User: The target is a MaoC family dehydratase from Sphingomonadales, and the binder is a nanobody.

Target: MVAGSPLPVLEVSISRQDLVRYAGVADDYLPRHWDQAMMQEQGFPDVVVHGWLGTAHLLRAVGQVLSPDEWSLSQYSVRYRRPLYPGMVTCEGEVIAAEPGIRRVSARMLDCDRNVATTAELLYGARTVTNAV

Starting binder: QVQLQESGGGLVQAGGSLRLSCAASRSITDDYNMNWYRQPPGMQRELVATIMPGNSTYYADSVKGRFTISRDRARNTVYLQMNSLKPEDTGVYYCNARDPDDYDLNAYSYWGQGTQVTVSS

Modelled complex:
Amino acid sequence: MVAGSPLPVLEVSISRQDLVRYAGVADDYLPRHWDQAMMQEQGFPDVVVHGWLGTAHLLRAVGQVLSPDEWSLSQYSVRYRRPLYPGMVTCEGEVIAAEPGIRRVSARMLDCDRNVATTAELLYGARTVTNAV
Amino acid sequence: QVQLQESGGGLVQAGGSLRLSCAASRSITDDYNMNWYRQPPGMQRELVATIMPGNSTYYADSVKGRFTISRDRARNTVYLQMNSLKPEDTGVYYCNARDPDDYDLNAYSYWGQGTQVTVSS
């Protein structure tokens, strides 16, 4: 893998049921994630996806090329640029630096209209390998 | 401060069309959720359509396929094209602008004064 290598594109369907499930896992029950009527009264067309759920999908997409068995996430920076609503989303990105034991990744999540909703810069270090005999 | 002014309402027979306009006093239509709400007689106000900064749109099920929301960035104006109108579309139509990044229930949004739409059978 070399600098400039694109990540495989990952398409994900995020449902309102997924948000309910994630709310329980994350202990995040803020009404913006489940109260559709309130959101519509406040000028939003729908509930919004938890920022960390979107980020988790980005990390899963990177994990397809940077295996968690071989690479450990050491630093990250995430920016939430726009609300992400339930529906079809796309994870994209590229390796921006590749040195021995180091990988830097630029990744983004796109909504169904290909607007950038979330951006991330991720730094990975190679895991120490223990040889078995 | 932003002012929103609706226009284009009126009386129309069922099956007819109207085009509502929402003119903003300054350039906000690119950065805000721009919404059309309606308030039928004796009923609560309801969201009809939204156009978001990325040009994604939302329509209530009751108007899907008949109404189209659009934006003219140069004129700071949002439109609601209403086709195949029905008597149940009767009500006061309001334009609204909401910051999409501010989820505080007390957050400020901007409302127009409303324009009457009456659809006769």
């Amino acid at each position: 893998m070399v600098a400039g290598s694109p990540l495989p594109v990952l398409e994900v369907s995020i449902s309102r049921q997924d948000l309910v499930r994630y709310a329980g896992v994350a202990d995040d029950y803020l009404p913006r994630h489940w109260d559709q009527a309130m959101m519509q009264e406040q000028g939003f067309p729908d509930v919004v996806v938890h920022g960390w759920l979107g980020t988790a999908h980005l990390l899963r997409a990177v994990g397809q090329v940077l295996s968690p068995d071989e690479w450990s996430l050491s630093q990250y920076s995430v920016r939430y640029r726009r609300p992400l609503y339930p529906g079809m989303v796309t994870c994209e990105g590229e390796v921006i630096a590749a040195e021995p034991g180091i990988r830097r990744v630029s990744a983004r999540m796109l909504d169904c209209d290909r607007n950038v909703a979330t951006t991330a810069e991720l730094l990975y270090g190679a895991r120490t390998v223990t040889n078995a005999v | 401060q932003v002012q929103l002014q609706e226009s284009g309402g009126g009386l129309v027979q069922a099956g007819g069309s109207l085009r509502l306009s929402c003119a903003a006093s300054r350039s906000i239509t690119d950065d805000y959720n721009m919404n059309w709400y309606r308030q039928p007689p004796g009923m609560q106000r309801e969201l009809v359509a939204t156009i978001m900064p990325g040009n994604s749109t939302y329509y209530a099920d009751s108007v899907k396929g008949r109404f189209t929301i659009s934006r003219d960035r140069a004129r700071n104006t949002v439109y609601l094209q209403m086709n195949s109108l029905k008597p149940e579309d009767t009500g006061v139509y309001y334009c609204n602008a909401r910051d999409p990044d501010d989820y505080d229930l007390n957050a400020y949004s901007y409302w127009g004064q409303g324009t009457q739409v009456t659809v006769s059978s």

Where is the site?

Reply: It centres on a helix end and loop at target Q40 to P45, flanked by Y80 to Y85 and D113. Every structure and binding outcome here is computed, not measured. Numbering runs sequentially along each chain, without an antibody scheme.

User: Binder N35 hydrogen-bonds to target G43 and S56 to target D113, while D101 grazes target R81 to P83 and D102 target F44. Does combining N35K, S56G, D101I and D102F cost us binding?

Reply: Yes, a large loss is predicted, with no reliable pose. Broken hydrogen bonds may contribute.

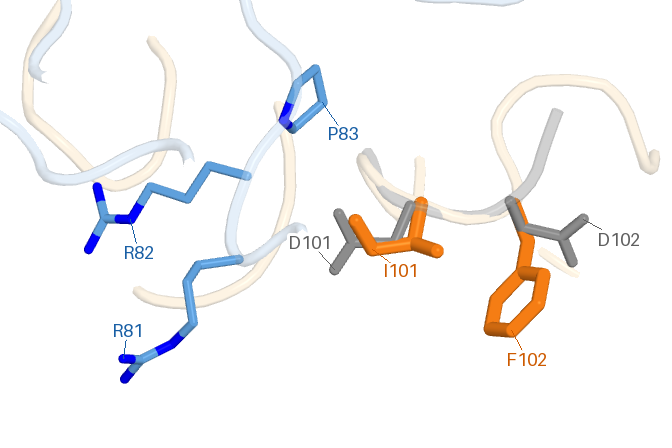
D101I and D102F overlaid on the parent pose, with old side chains gray, new ones orange, and target R81, R82 and P83 blue. Dashes in these pictures mark polar contacts in a single prediction; the text goes by what most predictions agree on, which may be fewer bonds.

User: Binder T50 and Y58 rest on target P45, Y58 also bonds to target Q40, and R98 grips target Q42 to F44. Are T50V, Y58T, R98Q and D101W together expected to increase affinity?

Reply: No, a steep decrease is expected. No convincing complex forms to show which mutation matters.

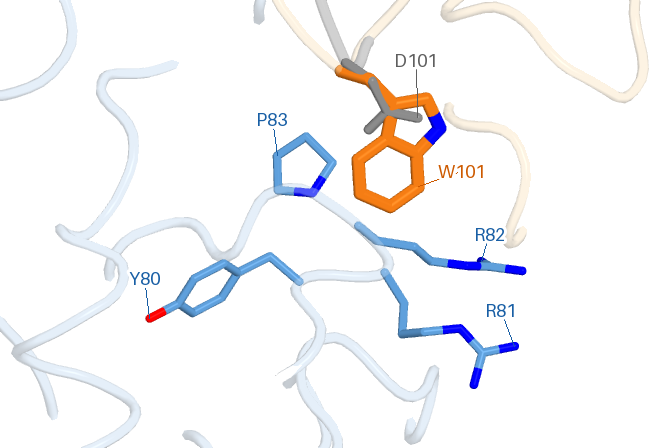
D101W overlaid near target Y80 to P83.

User: Binder P100, in CDR3, leans on target P83. Would P100V bind any differently?

Reply: Yes, more strongly in the prediction, so it becomes the parent sequence. Valine touches target F44 as well as P83. Binder D31 gains a salt bridge to target R82, and N33 a hydrogen bond to target Y85, though a few other contacts go. Removing proline's ring may let the loop settle better.

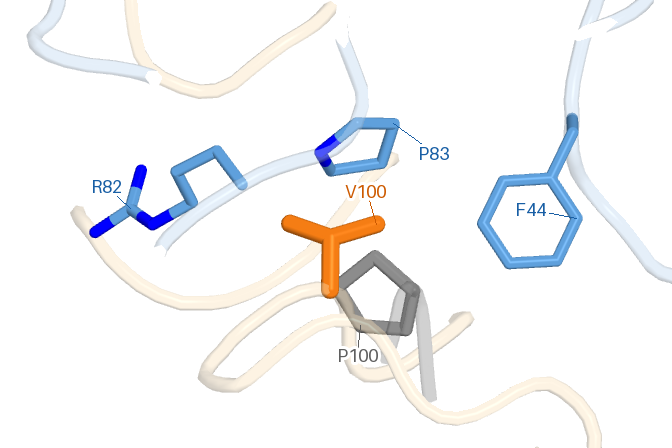
P100V with target F44, R82 and P83.

User: Binder Y103 now touches target R82 and P83, and L105 target M39 and F44. Say we change both, along with T50 and R98: T50R, R98N, Y103S and L105M. Gain, loss or no real change?

Reply: A large predicted loss, without a dependable pose. Crowding target P45 and shortening binder R98 are plausible causes.

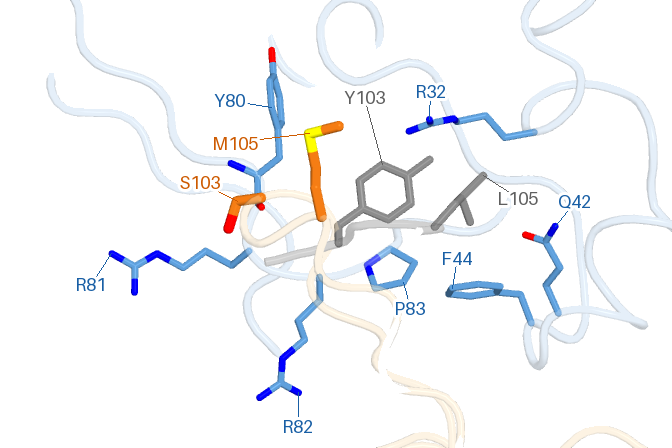
Y103S and L105M overlaid near target R32, F44, R82 and P83.

User: Does L105M alone, beside target M39 and F44, cost anything?

Reply: No, predicted binding holds, and the parent sequence stays. Methionine keeps both contacts and adds target Q42, apparently an even hydrophobic trade.

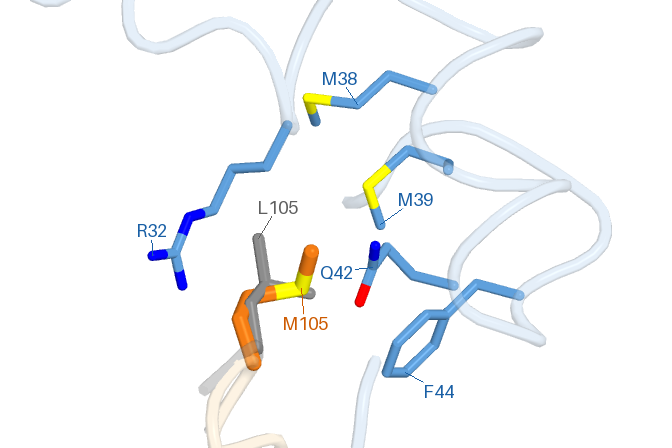
L105M with target M39, Q42 and F44.

User: In binder CDR2, G54 and N55 skim target D113, while S56 bonds to it and Y58 to target Q40. Is the G54L, N55Y, S56A, Y58R mutant expected to increase affinity?

Reply: No, a sharp decrease is expected, and its placement is uncertain. Losing two hydrogen bonds while adding bulk may spoil the fit.

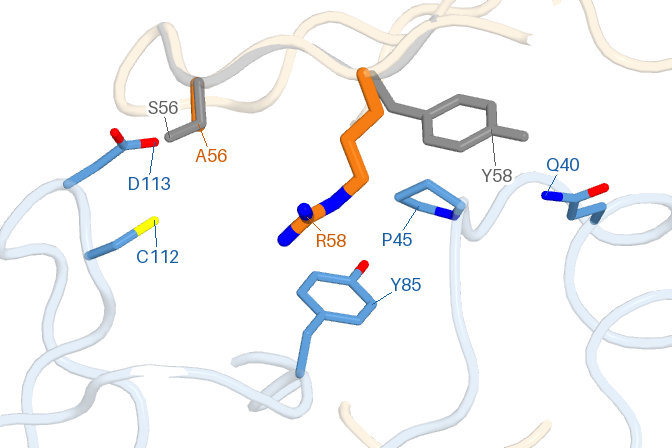
Y58R and S56A overlaid near target Q40, P45 and D113.

User: Binder D31 pairs with target R82, and D102 shares a backbone hydrogen bond with target R81. Would D31I and D102L, plus Y58E and L105V at the contacts already described, change binding?

Reply: Yes, it is modelled as far weaker, with no settled pose. The salt bridge and the ring against target P45 may both be missed.

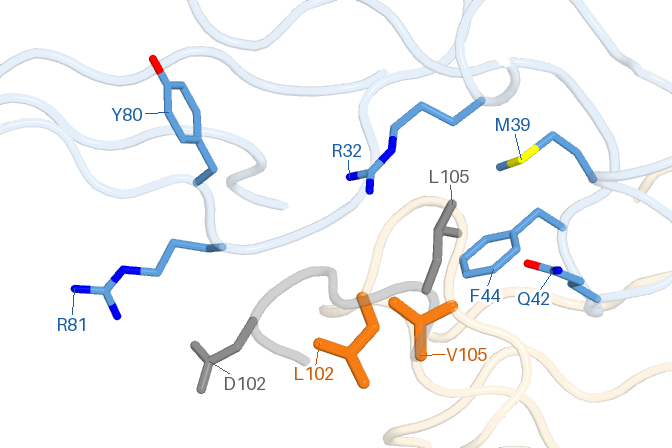
L105V and D102L overlaid near target M39, F44 and R81.

User: Say we make Y103E, taking the binder's ring off target R82 and P83. Gain, loss or neither?

Reply: No real change is predicted, so it isn't kept. Glutamate lies against target Y80 instead, suggesting that this ring is dispensable.

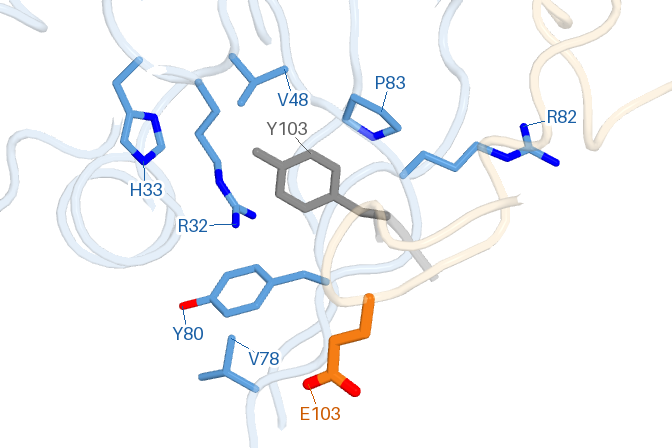
Y103E with target Y80, R82 and P83.

User: Binder N33 bonds to target G43 and Y85, G54 skims target D113 and N115, V100 touches target F44 and P83, and D101 now pairs with target R82. Do N33L, G54D, V100I and D101E cost binding?

Reply: Yes, heavily, and the prediction gives no trustworthy pose. Leucine cannot make asparagine's side-chain hydrogen bonds, and aspartate may repel target D113, but neither effect is isolated.

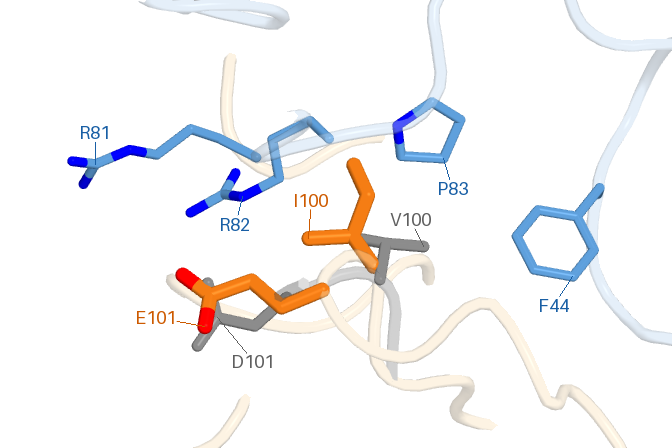
V100I and D101E overlaid near target F44, R82 and P83.

User: Binder R98 bonds to the backbone of target Q42 and lies along G43 and F44. Is R98Q alone expected to increase affinity?

Reply: No, a large decrease is expected, and this one mutation leaves no credible complex. Arginine's reach and positive charge probably suit the exposed carbonyls at the helix end, whereas glutamine is shorter and neutral. That could also explain the earlier mutants that replace R98.

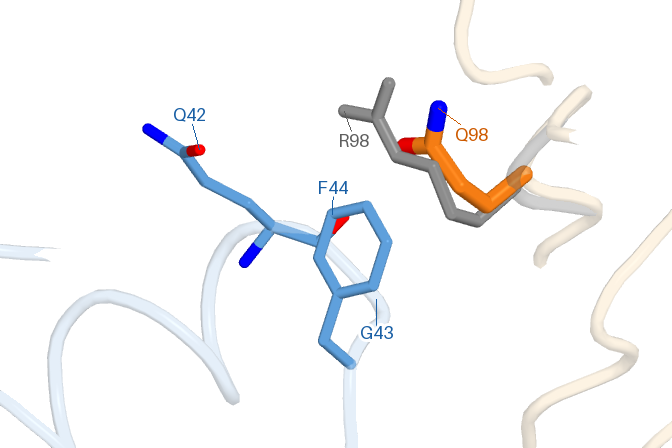
R98Q overlaid near target Q42, G43 and F44.

User: Binder D104 makes no lasting target contact. Would D104L bind any differently?

Reply: Yes, stronger binding is predicted, and it joins the parent sequence. Leucine nestles against target R32 and Y80, although binder L105 leaves target F44. Covering the tyrosine ring and arginine's nonpolar stem probably helps.

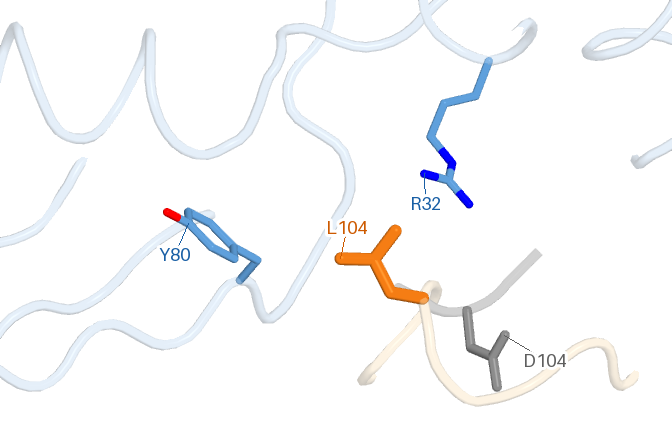
D104L with target R32 and Y80.

User: Binder P53 only brushes target R82 and N115, while N35, Y58 and V100 still hold target G43, Q40 and F44, respectively. Say we introduce N35H, P53W, Y58N and V100W. Gain, loss or no real change?

Reply: A large computed loss, with no clear docking position. Two tryptophans may be too bulky, and established hydrogen bonds may break.

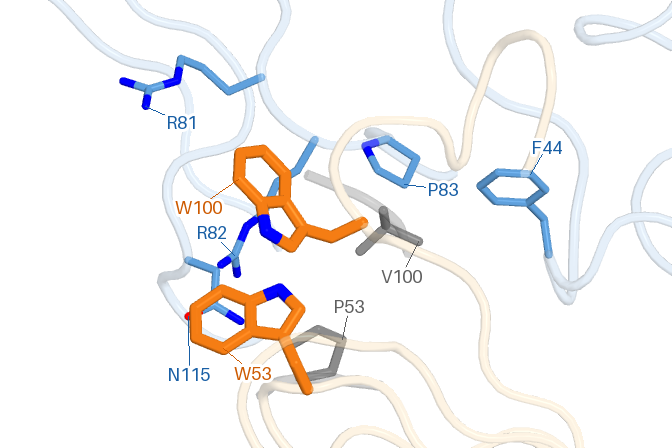
V100W and P53W overlaid near target F44, R82, P83 and N115.

User: Binder N55 grazes target D113, D102 bonds to target R81, and L105 and Y108 currently lack stable contacts. Do N55G, D102Y, L105M and Y108P cost anything?

Reply: No, predicted binding improves, and all four enter the parent sequence. Y102 keeps the backbone bond and lies along target Y80 to R82, while M105 fits among target R32, F44, V48 and P83. Binder V100 shifts from target F44 and P83 to R82, and G55 and P108 add no contacts. The new packing probably helps, but no single mutation can take the credit, and L105M alone is neutral in the earlier setting.

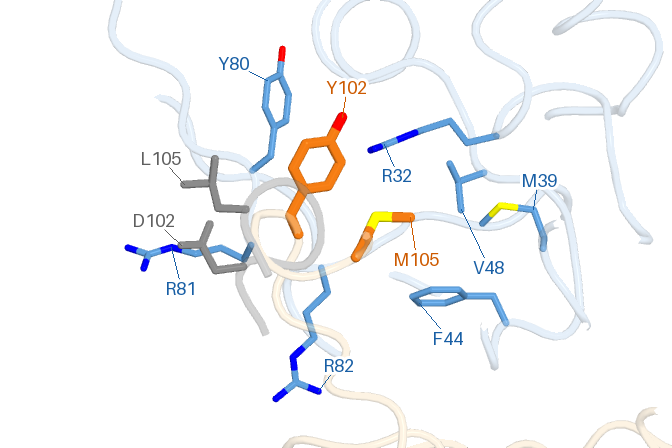
D102Y and L105M with target R32, F44, V48 and Y80 to R82.

User: With binder V100 against target R82, is V100Y expected to increase affinity?

Reply: No, a decrease is expected, so valine stays. Tyrosine touches target P83, and despite some new contacts elsewhere, binder D30, N33 and S56 each lose a hydrogen bond, to target R82, Y85 and D113 respectively. The larger ring may displace neighbouring loops.

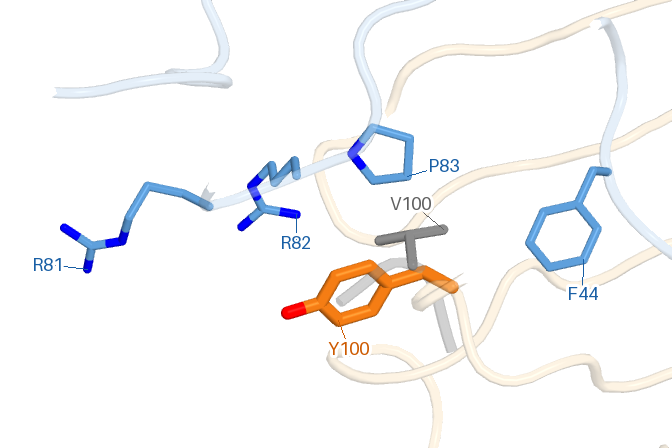
V100Y with target F44 and R81 to P83.

User: Binder Y58 bonds to target Q40 and covers P45. Would Y58F bind any differently?

Reply: Essentially no differently in the model, so tyrosine stays. Phenylalanine touches both residues without the hydrogen bond, suggesting that the hydroxyl adds little.

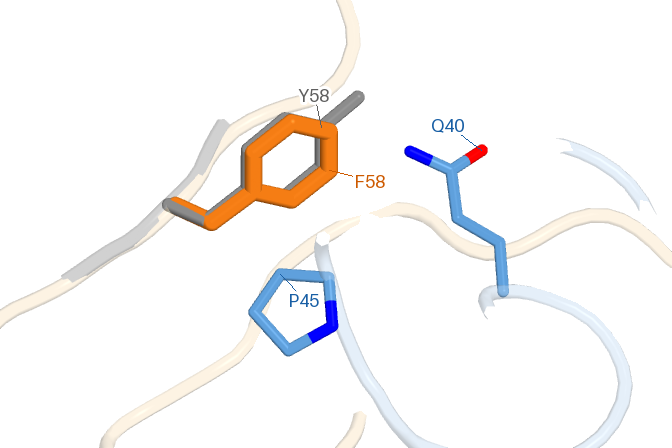
Y58F with target Q40 and P45.

User: Binder I28, in CDR1, has no persistent target contact. Say we make I28T. Gain, loss or neither?

Reply: No real change is predicted, and isoleucine stays. Threonine also seems too distant to matter.

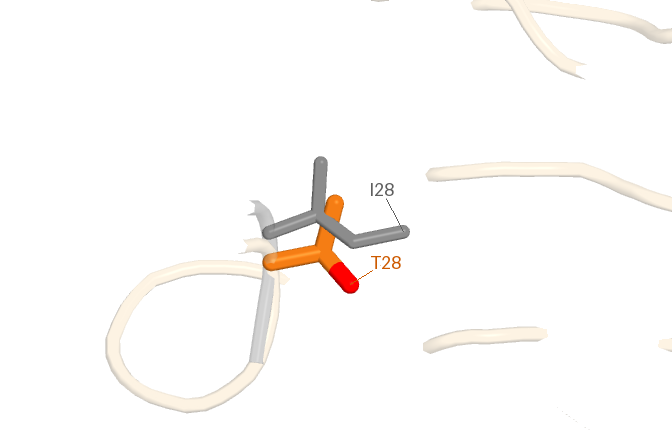
I28T, with no target residue close enough to draw.

User: Which design is best overall?

Reply: The one carrying N55G, P100V, D102Y, D104L, L105M and Y108P. It is predicted to bind far better than the start, with a confidently modelled interface.

Its sequence: QVQLQESGGGLVQAGGSLRLSCAASRSITDDYNMNWYRQPPGMQRELVATIMPGGSTYYADSVKGRFTISRDRARNTVYLQMNSLKPEDTGVYYCNARDVDYYLMNAPSYWGQGTQVTVSS

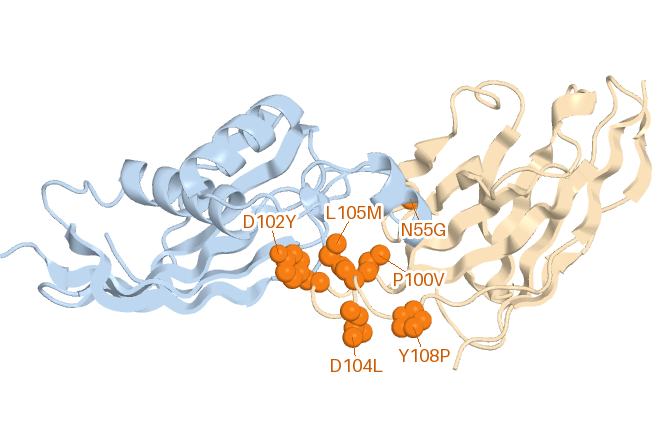
The final complex, with the target pale blue, the binder pale orange and the changed side chains as orange spheres.

User: What does this target want from a binder?

Reply: The predictions favor hydrogen bonds to the target backbone at Q40 to G43, supplied by binder N33, N35, Y37 and R98. Only R98 has its importance isolated by a single mutation. Around that core, they favor binder T50, M52 and an aromatic residue at 58 against target P45, an acidic D31 facing target R82, and a small, polar S56 at target D113.

The predicted gains accompany hydrophobic packing by CDR3: a compact valine at 100, tyrosine at 102, leucine at 104 and methionine at 105, although L104's contacts do not persist in the final complex. Binder positions 28 and 103 tolerate the single changes tried. The predictions argue against shortening R98, putting a large ring at 100, or replacing several polar contacts at once.